# Reading Mutations in a Minibinder for YjdB

The target is the uncharacterized protein YjdB from Bacillus subtilis.

Target sequence: HEINSTPTEVKNISISPTHVIKIQDYNLPLKVGETYSVKNNSATRYWTDNQKVAEVDQNGLVTAKSKGKATITLFKGTAVFGKVYVTVY

Starting binder: MTLRELKDALLQDLRNLAAKYIAEAGSDREEAKEVFSEFVEESISNFRDNVDDYIAAGGSSGLDEDEARALFAEFRAKANQIREDVEAALQ

This is the structural model for those sequences.
Amino acid sequence: HEINSTPTEVKNISISPTHVIKIQDYNLPLKVGETYSVKNNSATRYWTDNQKVAEVDQNGLVTAKSKGKATITLFKGTAVFGKVYVTVY
Amino acid sequence: MTLRELKDALLQDLRNLAAKYIAEAGSDREEAKEVFSEFVEESISNFRDNVDDYIAAGGSSGLDEDEARALFAEFRAKANQIREDVEAALQ
């Protein structure tokens, strides 16, 4: 009988919804027109909730478009790996 | 990437993971079902947060909140169907 010291792991399957190491969420102030890379080698996808304010490409490059707030979500698969709270001024 | 495109991408990631669970569960079928079910619930919760963020960001611009909520409902239904498919395959 296998000892399960990591309760979210299955030995035959690489699955870890509760043990995904996440980044600490952070605030990112940007001036209109500025770019900033939120790239993380563990992240598989980037998404913005507010493309008018801040765009992000598939490589994690954020572009500040207009004043306001946007939240960038970094994914690892379907799991949220971290969030970046952008304020464009 | 639009909210609809994100929904579709996340569902495809979940289908890919489901296929791995079905193929690789081995002797741990009940545990595999339980762990995958937990991942589905987490995925639903995470997409709900993305939809809520999108609605909050779009409220001042007049974006279609009803469409965003419909995307969440569709995501939940399809994610639950994927879970049922895994449970049936591993029974």
């Amino acid at each position: 009988h296998e000892i399960n010291s990591t309760p979210t792991e299955v030995k035959n399957i690489s699955i870890s919804p509760t043990h995904v190491i996440k980044i600490q969420d952070y605030n990112l102030p940007l001036k209109v027109g500025e770019t900033y890379s939120v790239k993380n080698n563990s992240a598989t996808r980037y998404w913005t909730d507010n493309q008018k304010v801040a765009e992000v490409d598939q490589n994690g490059l954020v572009t500040a478009k207009s004043k306001g707030k946007a939240t960038i979500t970094l994914f690892k698969g379907t799991a949220v790996f971290g969030k970046v709270y952008v304020t464009v001024y | 990437m639009t909210l609809r495109e994100l929904k579709d991408a996340l569902l495809q990631d979940l289908r890919n993971l489901a296929a791995k669970y079905i193929a690789e569960a081995g002797s741990d079928r009940e545990e595999a079902k339980e762990v995958f079910s937990e991942f589905v619930e987490e995925s639903i919760s995470n997409f709900r947060d993305n939809v809520d963020d999108y609605i909050a960001a779009g409220g001042s611009s007049g974006l279609d909140e009803d469409e965003a909520r419909a995307l969440f409902a569709e995501f939940r239904a399809k994610a639950n169907q994927i879970r049922e498919d895994v449970e049936a395959a591993l029974q």

All structures and binding outcomes here are computed predictions, untested by experiment.

## Variant 1

Three mutations alter binder helix 2: V to A at position 35, S to A at position 43, and D to M at position 53. V35 touches target I15, and S43 hydrogen-bonds to target T78. D53 forms a salt bridge with target K83 but lies against target D49.

Predicted affinity rises, making this the template, the best design so far. A35 only grazes target I15, A43 rests on target T78, and M53 contacts target D49 and T71. Binder N46 gains a hydrogen bond to T78's backbone. Relieving repulsion between the aspartates may help, though no mutation is isolated.

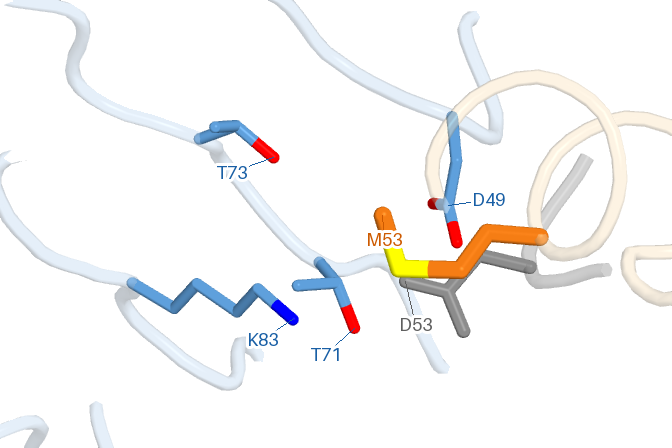
D (gray) to M (orange) at position 53, with target D49, T71 and K83 in blue. Each close-up shows one of several predicted models, with close polar atoms joined by dashes; some don't hold up in repeat predictions, and the text doesn't count them.

## Variant 2

The mutations are A to G at position 9, where helix 1 touches target R45, and D to E at position 28, a loop site without lasting target contact.

Predicted binding is stronger, and both carry forward. G9's backbone hydrogen-bonds to R45, while E28 reaches target V10 and hydrogen-bonds to the backbone of target K11 and N12. Either new interaction could contribute.

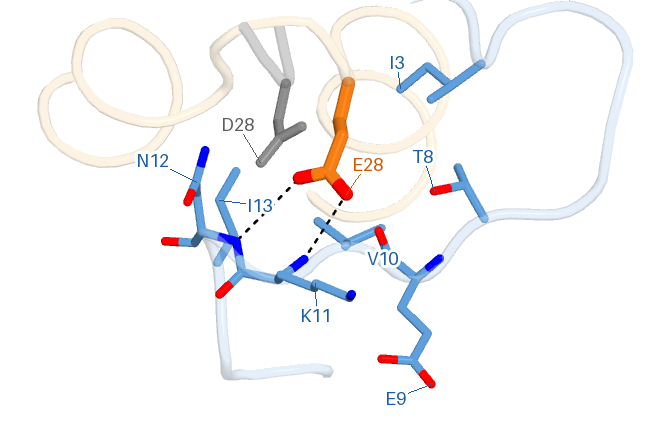
D to E at position 28, with target V10, K11 and N12.

## Variant 3

L to R at position 17 accompanies F to I at position 39. L17, in helix 1, has no persistent target partner, while F39, in helix 2, covers target I15, S16 and P17.

Predicted affinity falls sharply, so the template stays. The binder cannot be placed reliably. Arginine might disturb its internal hydrophobic packing, but contacts offer no explanation.

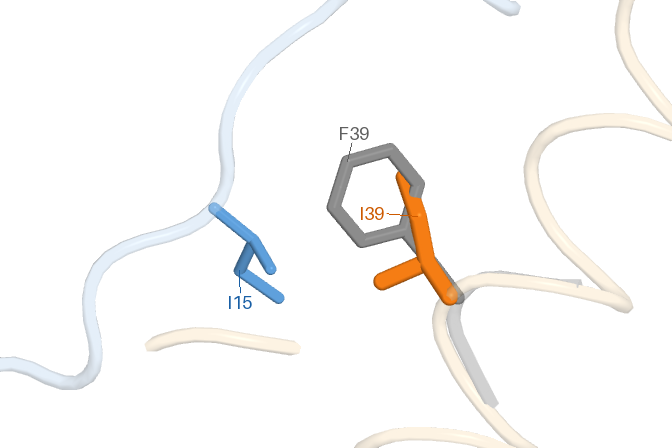
F to I at position 39, with target I15 and the old binder overlaid on the new pose.

## Variant 4

Helix 2 receives N to F at position 46 and M to H at position 53. N46 hydrogen-bonds to target T78's backbone and touches target V80; M53 meets target D49 and T71.

The pair is predicted to be strongly deleterious and is dropped. No dependable binding arrangement emerges. Phenylalanine cannot make asparagine's hydrogen bond and may crowd the site.

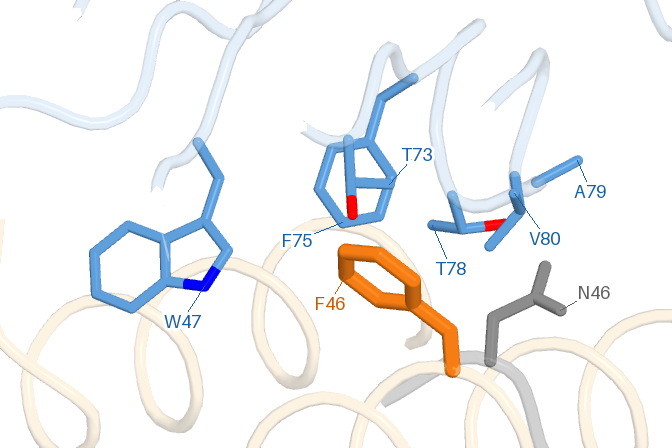
N to F at position 46, with target T78 and V80.

## Variant 5

D to W at position 13 replaces the helix 1 aspartate that forms a salt bridge with target R45.

Predicted binding is far weaker, and D13 stays. The complex is uncertain, but a bulky neutral ring probably suits this arginine less well than a small opposite charge does.

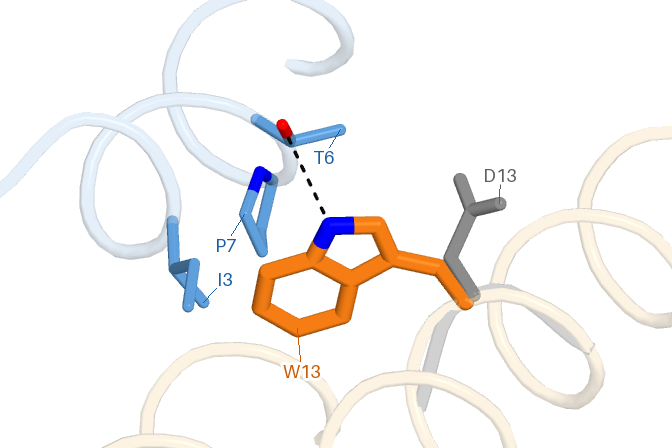
D to W at position 13, with target I3, T6 and P7 and the old binder overlaid on the new pose.

## Variant 6

Helix 1 takes L to F at position 6 and E to W at position 24. L6 sits against target W47 and F75, while E24 brushes target N12 and I13.

Predicted affinity falls steeply, and neither is kept. F6 retains both aromatic partners, and W24 contacts target P7, E9 and V10. However, the binder shifts, and its M1 loses contact with target R45 and a hydrogen bond to W47. Either larger ring may displace it.

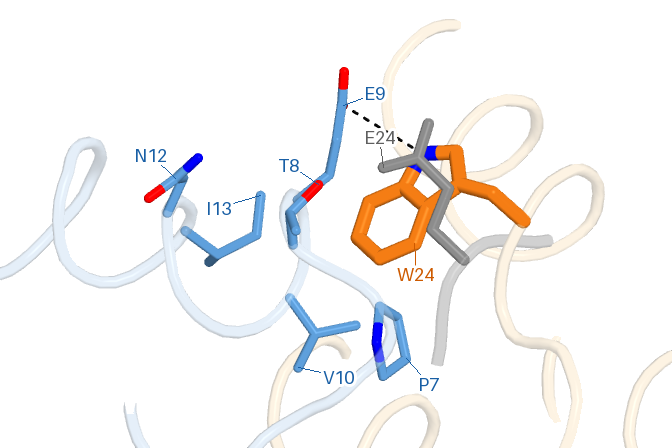
E to W at position 24, with target P7, E9 and V10.

## Variant 7

This variant combines E to L at position 28, F to I at position 39, and A to K at position 56. E28 engages target V10 through N12, F39 covers target I15 through P17, and A56, in helix 2, has no regular partner.

The combination is predicted to be neutral, leaving the template unchanged. L28 touches target E9 and I13, I39 keeps I15, and K56 stays free. New hydrogen bonds elsewhere may offset those lost. Tolerance of I39 suggests that R17 is the problem in variant 3.

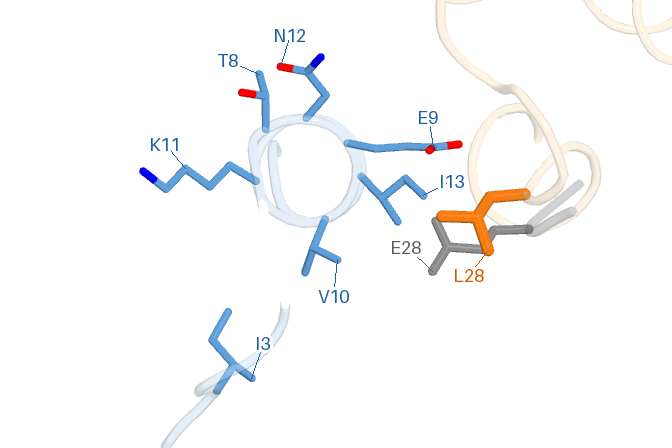
E to L at position 28, with target E9 and I13.

## Variant 8

M to H at position 53 now appears alone, replacing the side chain against target D49 and T71.

Predicted affinity holds steady, and the template keeps methionine. H53 retains only D49, so the T71 contact seems dispensable. This points to F46 as the main liability in variant 4.

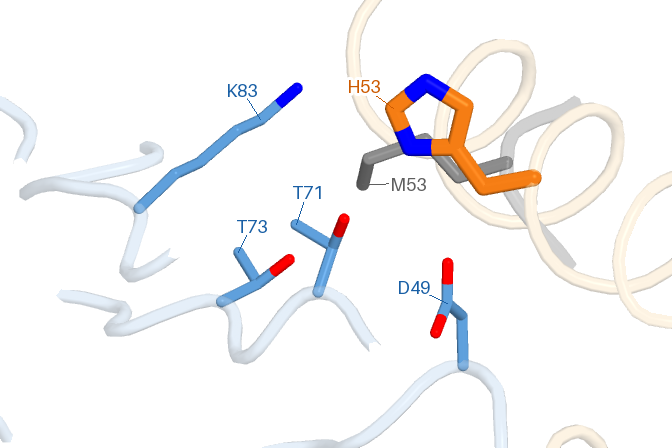
M to H at position 53, with target D49 and T71.

## Variant 9

S to E at position 27 alters a loop residue lacking stable target contact, and M to D at position 53 replaces the methionine touching target D49 and T71.

Predicted binding is slightly weaker, so neither carries forward. E27 finds no partner. D53 regains the salt bridge to target K83 but again faces D49's negative charge, and binder N46 and N50 lose hydrogen bonds. Repulsion may contribute, though E27's effect is not separated.

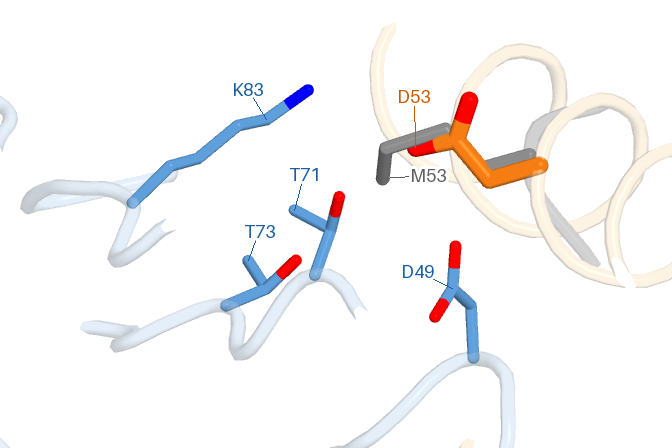
M to D at position 53, with target D49 and K83.

## Variant 10

The mutations are E to F at position 24, E to A at position 28, and M to Y at position 53. E24 skims target N12 and I13, E28 engages target V10 through N12, and M53 meets target D49 and T71.

Predicted affinity falls greatly, and the template stands. The added rings may be hard to accommodate, but without a trustworthy complex the cause remains unresolved.

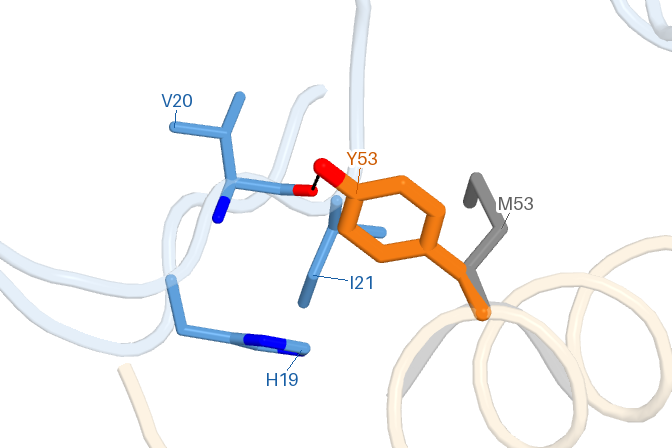
M to Y at position 53, with target H19, V20 and I21 and the old binder overlaid on the new pose.

## Variant 11

M to V at position 1 changes the binder's terminal residue, which lies against target R45 and W47 and hydrogen-bonds to W47 through its backbone.

The mutation is predicted to be highly deleterious, and M1 remains. Placement becomes uncertain, perhaps because short, branched valine lacks methionine's flexible reach.

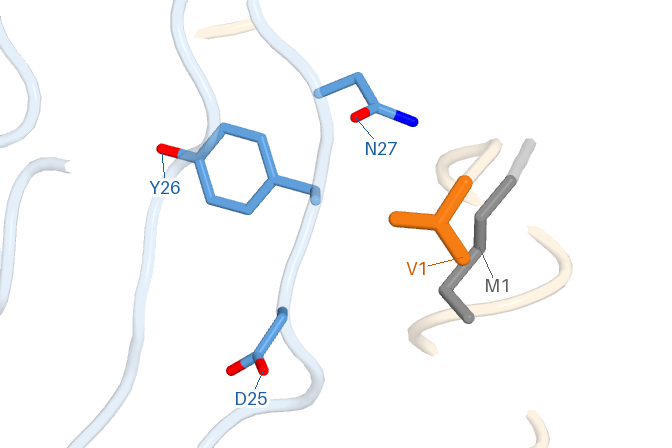
M to V at position 1, with target D25, Y26 and N27 and the old binder overlaid on the new pose.

## Variant 12

E to D at position 28 and M to D at position 53 restore two starting residues. E28 contacts target V10 through N12, and M53 contacts target D49 and T71.

Predicted binding is essentially unchanged, and the template stays. D28 loses the loop's contacts, while D53 sits by target D49 and pairs with target K83. The gains in variants 1 and 2 may therefore owe much to positions 9, 35 or 43.

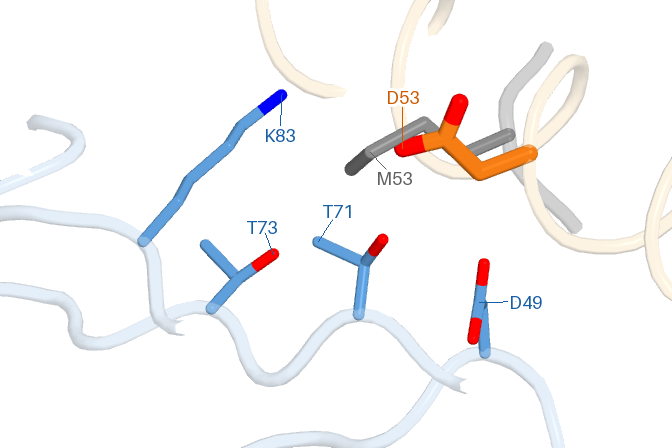
M to D at position 53, with target D49, T71 and K83.

## Variant 13

N to Q at position 50 lengthens a helix 2 side chain that touches target W47 and hydrogen-bonds to target T73.

The predicted effect is neutral, and the mutation is not kept. Q50 preserves both interactions and adds packing against target T73 and F75, apparently without net benefit.

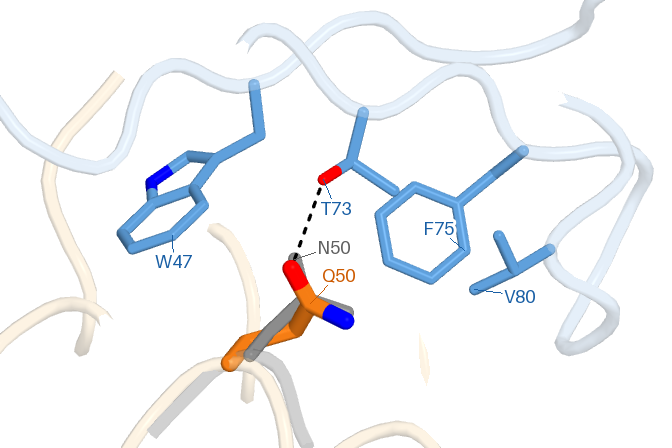
N to Q at position 50, with target W47, T73 and F75.

## Variant 14

F to I at position 39 joins N to A at position 50. F39 covers target I15 through P17, and binder N50 engages target W47 and T73.

Predicted affinity rises, and both enter the template. I39 touches only P17, A50 keeps W47 without the T73 hydrogen bond, and binder E28 loses its hydrogen bonds. These losses do not explain the gain, although smaller side chains might seat helix 2 more comfortably.

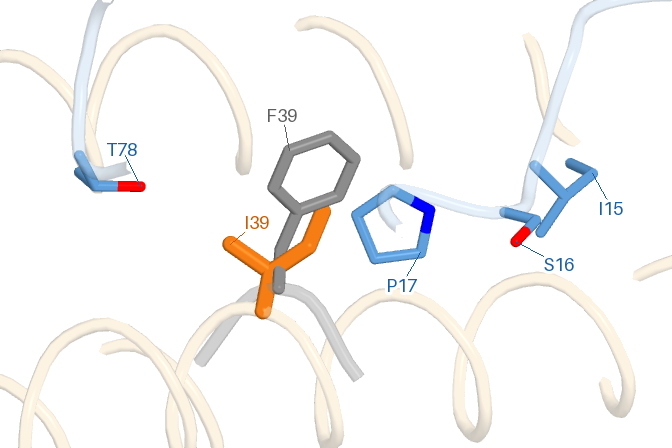
F to I at position 39, with target I15, S16 and P17.

## Variant 15

S to E at position 61 changes a binder loop residue with no sustained target contact.

It is predicted to be slightly beneficial and joins the template. E61 rests against target Q51, so its greater length plausibly extends the interface.

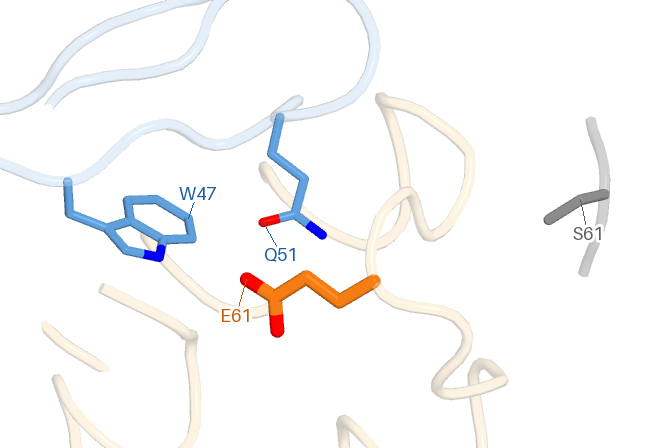
S to E at position 61, with target W47 and Q51 and the old binder overlaid on the new pose.

## Variant 16

The mutations are L to W at position 6, L to H at position 10, and A to I at position 43. In helix 1, L6 touches target W47 and F75, and L10 touches target F75 and T78. A43 meets T78 from helix 2.

Predicted binding is much weaker, and all three are dropped. Each keeps its partners, and H10 adds target R45, but binder D13, L14 and Y21 lose packing against target G77, T78 and I15, respectively. Extra bulk, or histidine's polarity, may upset the fit.

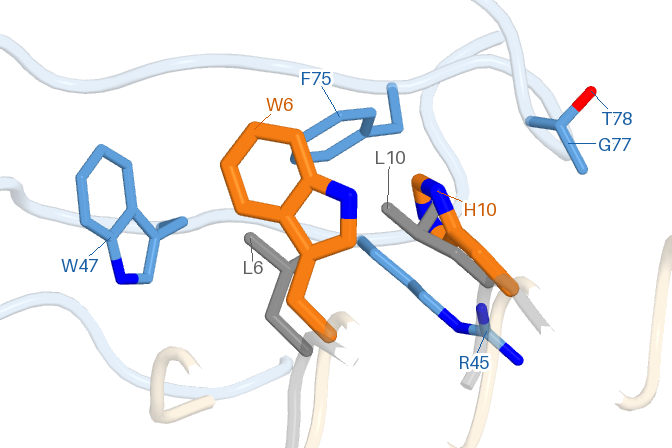
L to H at position 10 and L to W at position 6, with target R45, W47, F75 and T78.

## What the predictions favor

Variant 15 is best overall, with far stronger predicted binding than the start. It carries G9, E28, A35, I39, A43, A50, M53 and E61.

Final binder: MTLRELKDGLLQDLRNLAAKYIAEAGSEREEAKEAFSEIVEEAISNFRDAVDMYIAAGGSEGLDEDEARALFAEFRAKANQIREDVEAALQ

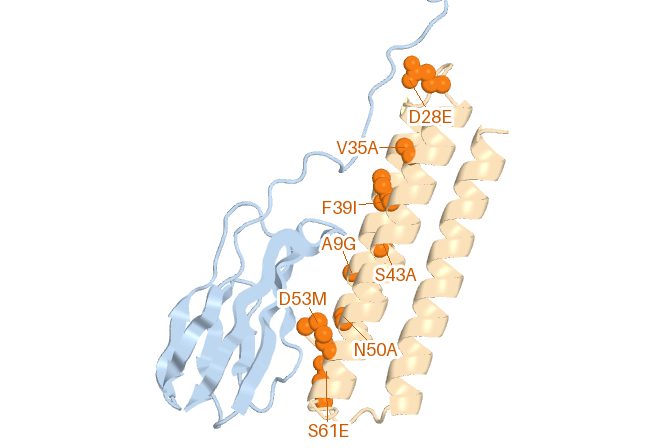
The final complex, with the target pale blue, the binder pale orange, and side chains that differ from the start as orange spheres.

The predictions favor hydrophobic cover over target W47 and F75, supplied by binder L3, L6, L10, A50 and Y54. Beside target R45, they favor flexible methionine at binder position 1 and negatively charged aspartate at 13, each supported by a single mutation. Around target T78, the favored binder has a small side chain at 43 and a hydrogen-bonding amide at 46.

Smaller residues at binder positions 9, 35, 39 and 50 appear in beneficial combinations, and glutamate at 61 adds a little. Positions 28 and 53 accept several chemistries. The predictions argue against valine at 1 and tryptophan at 13. Less directly, since these come with other mutations, they disfavor arginine at 17 and large aromatic rings at 6, 24 and 46.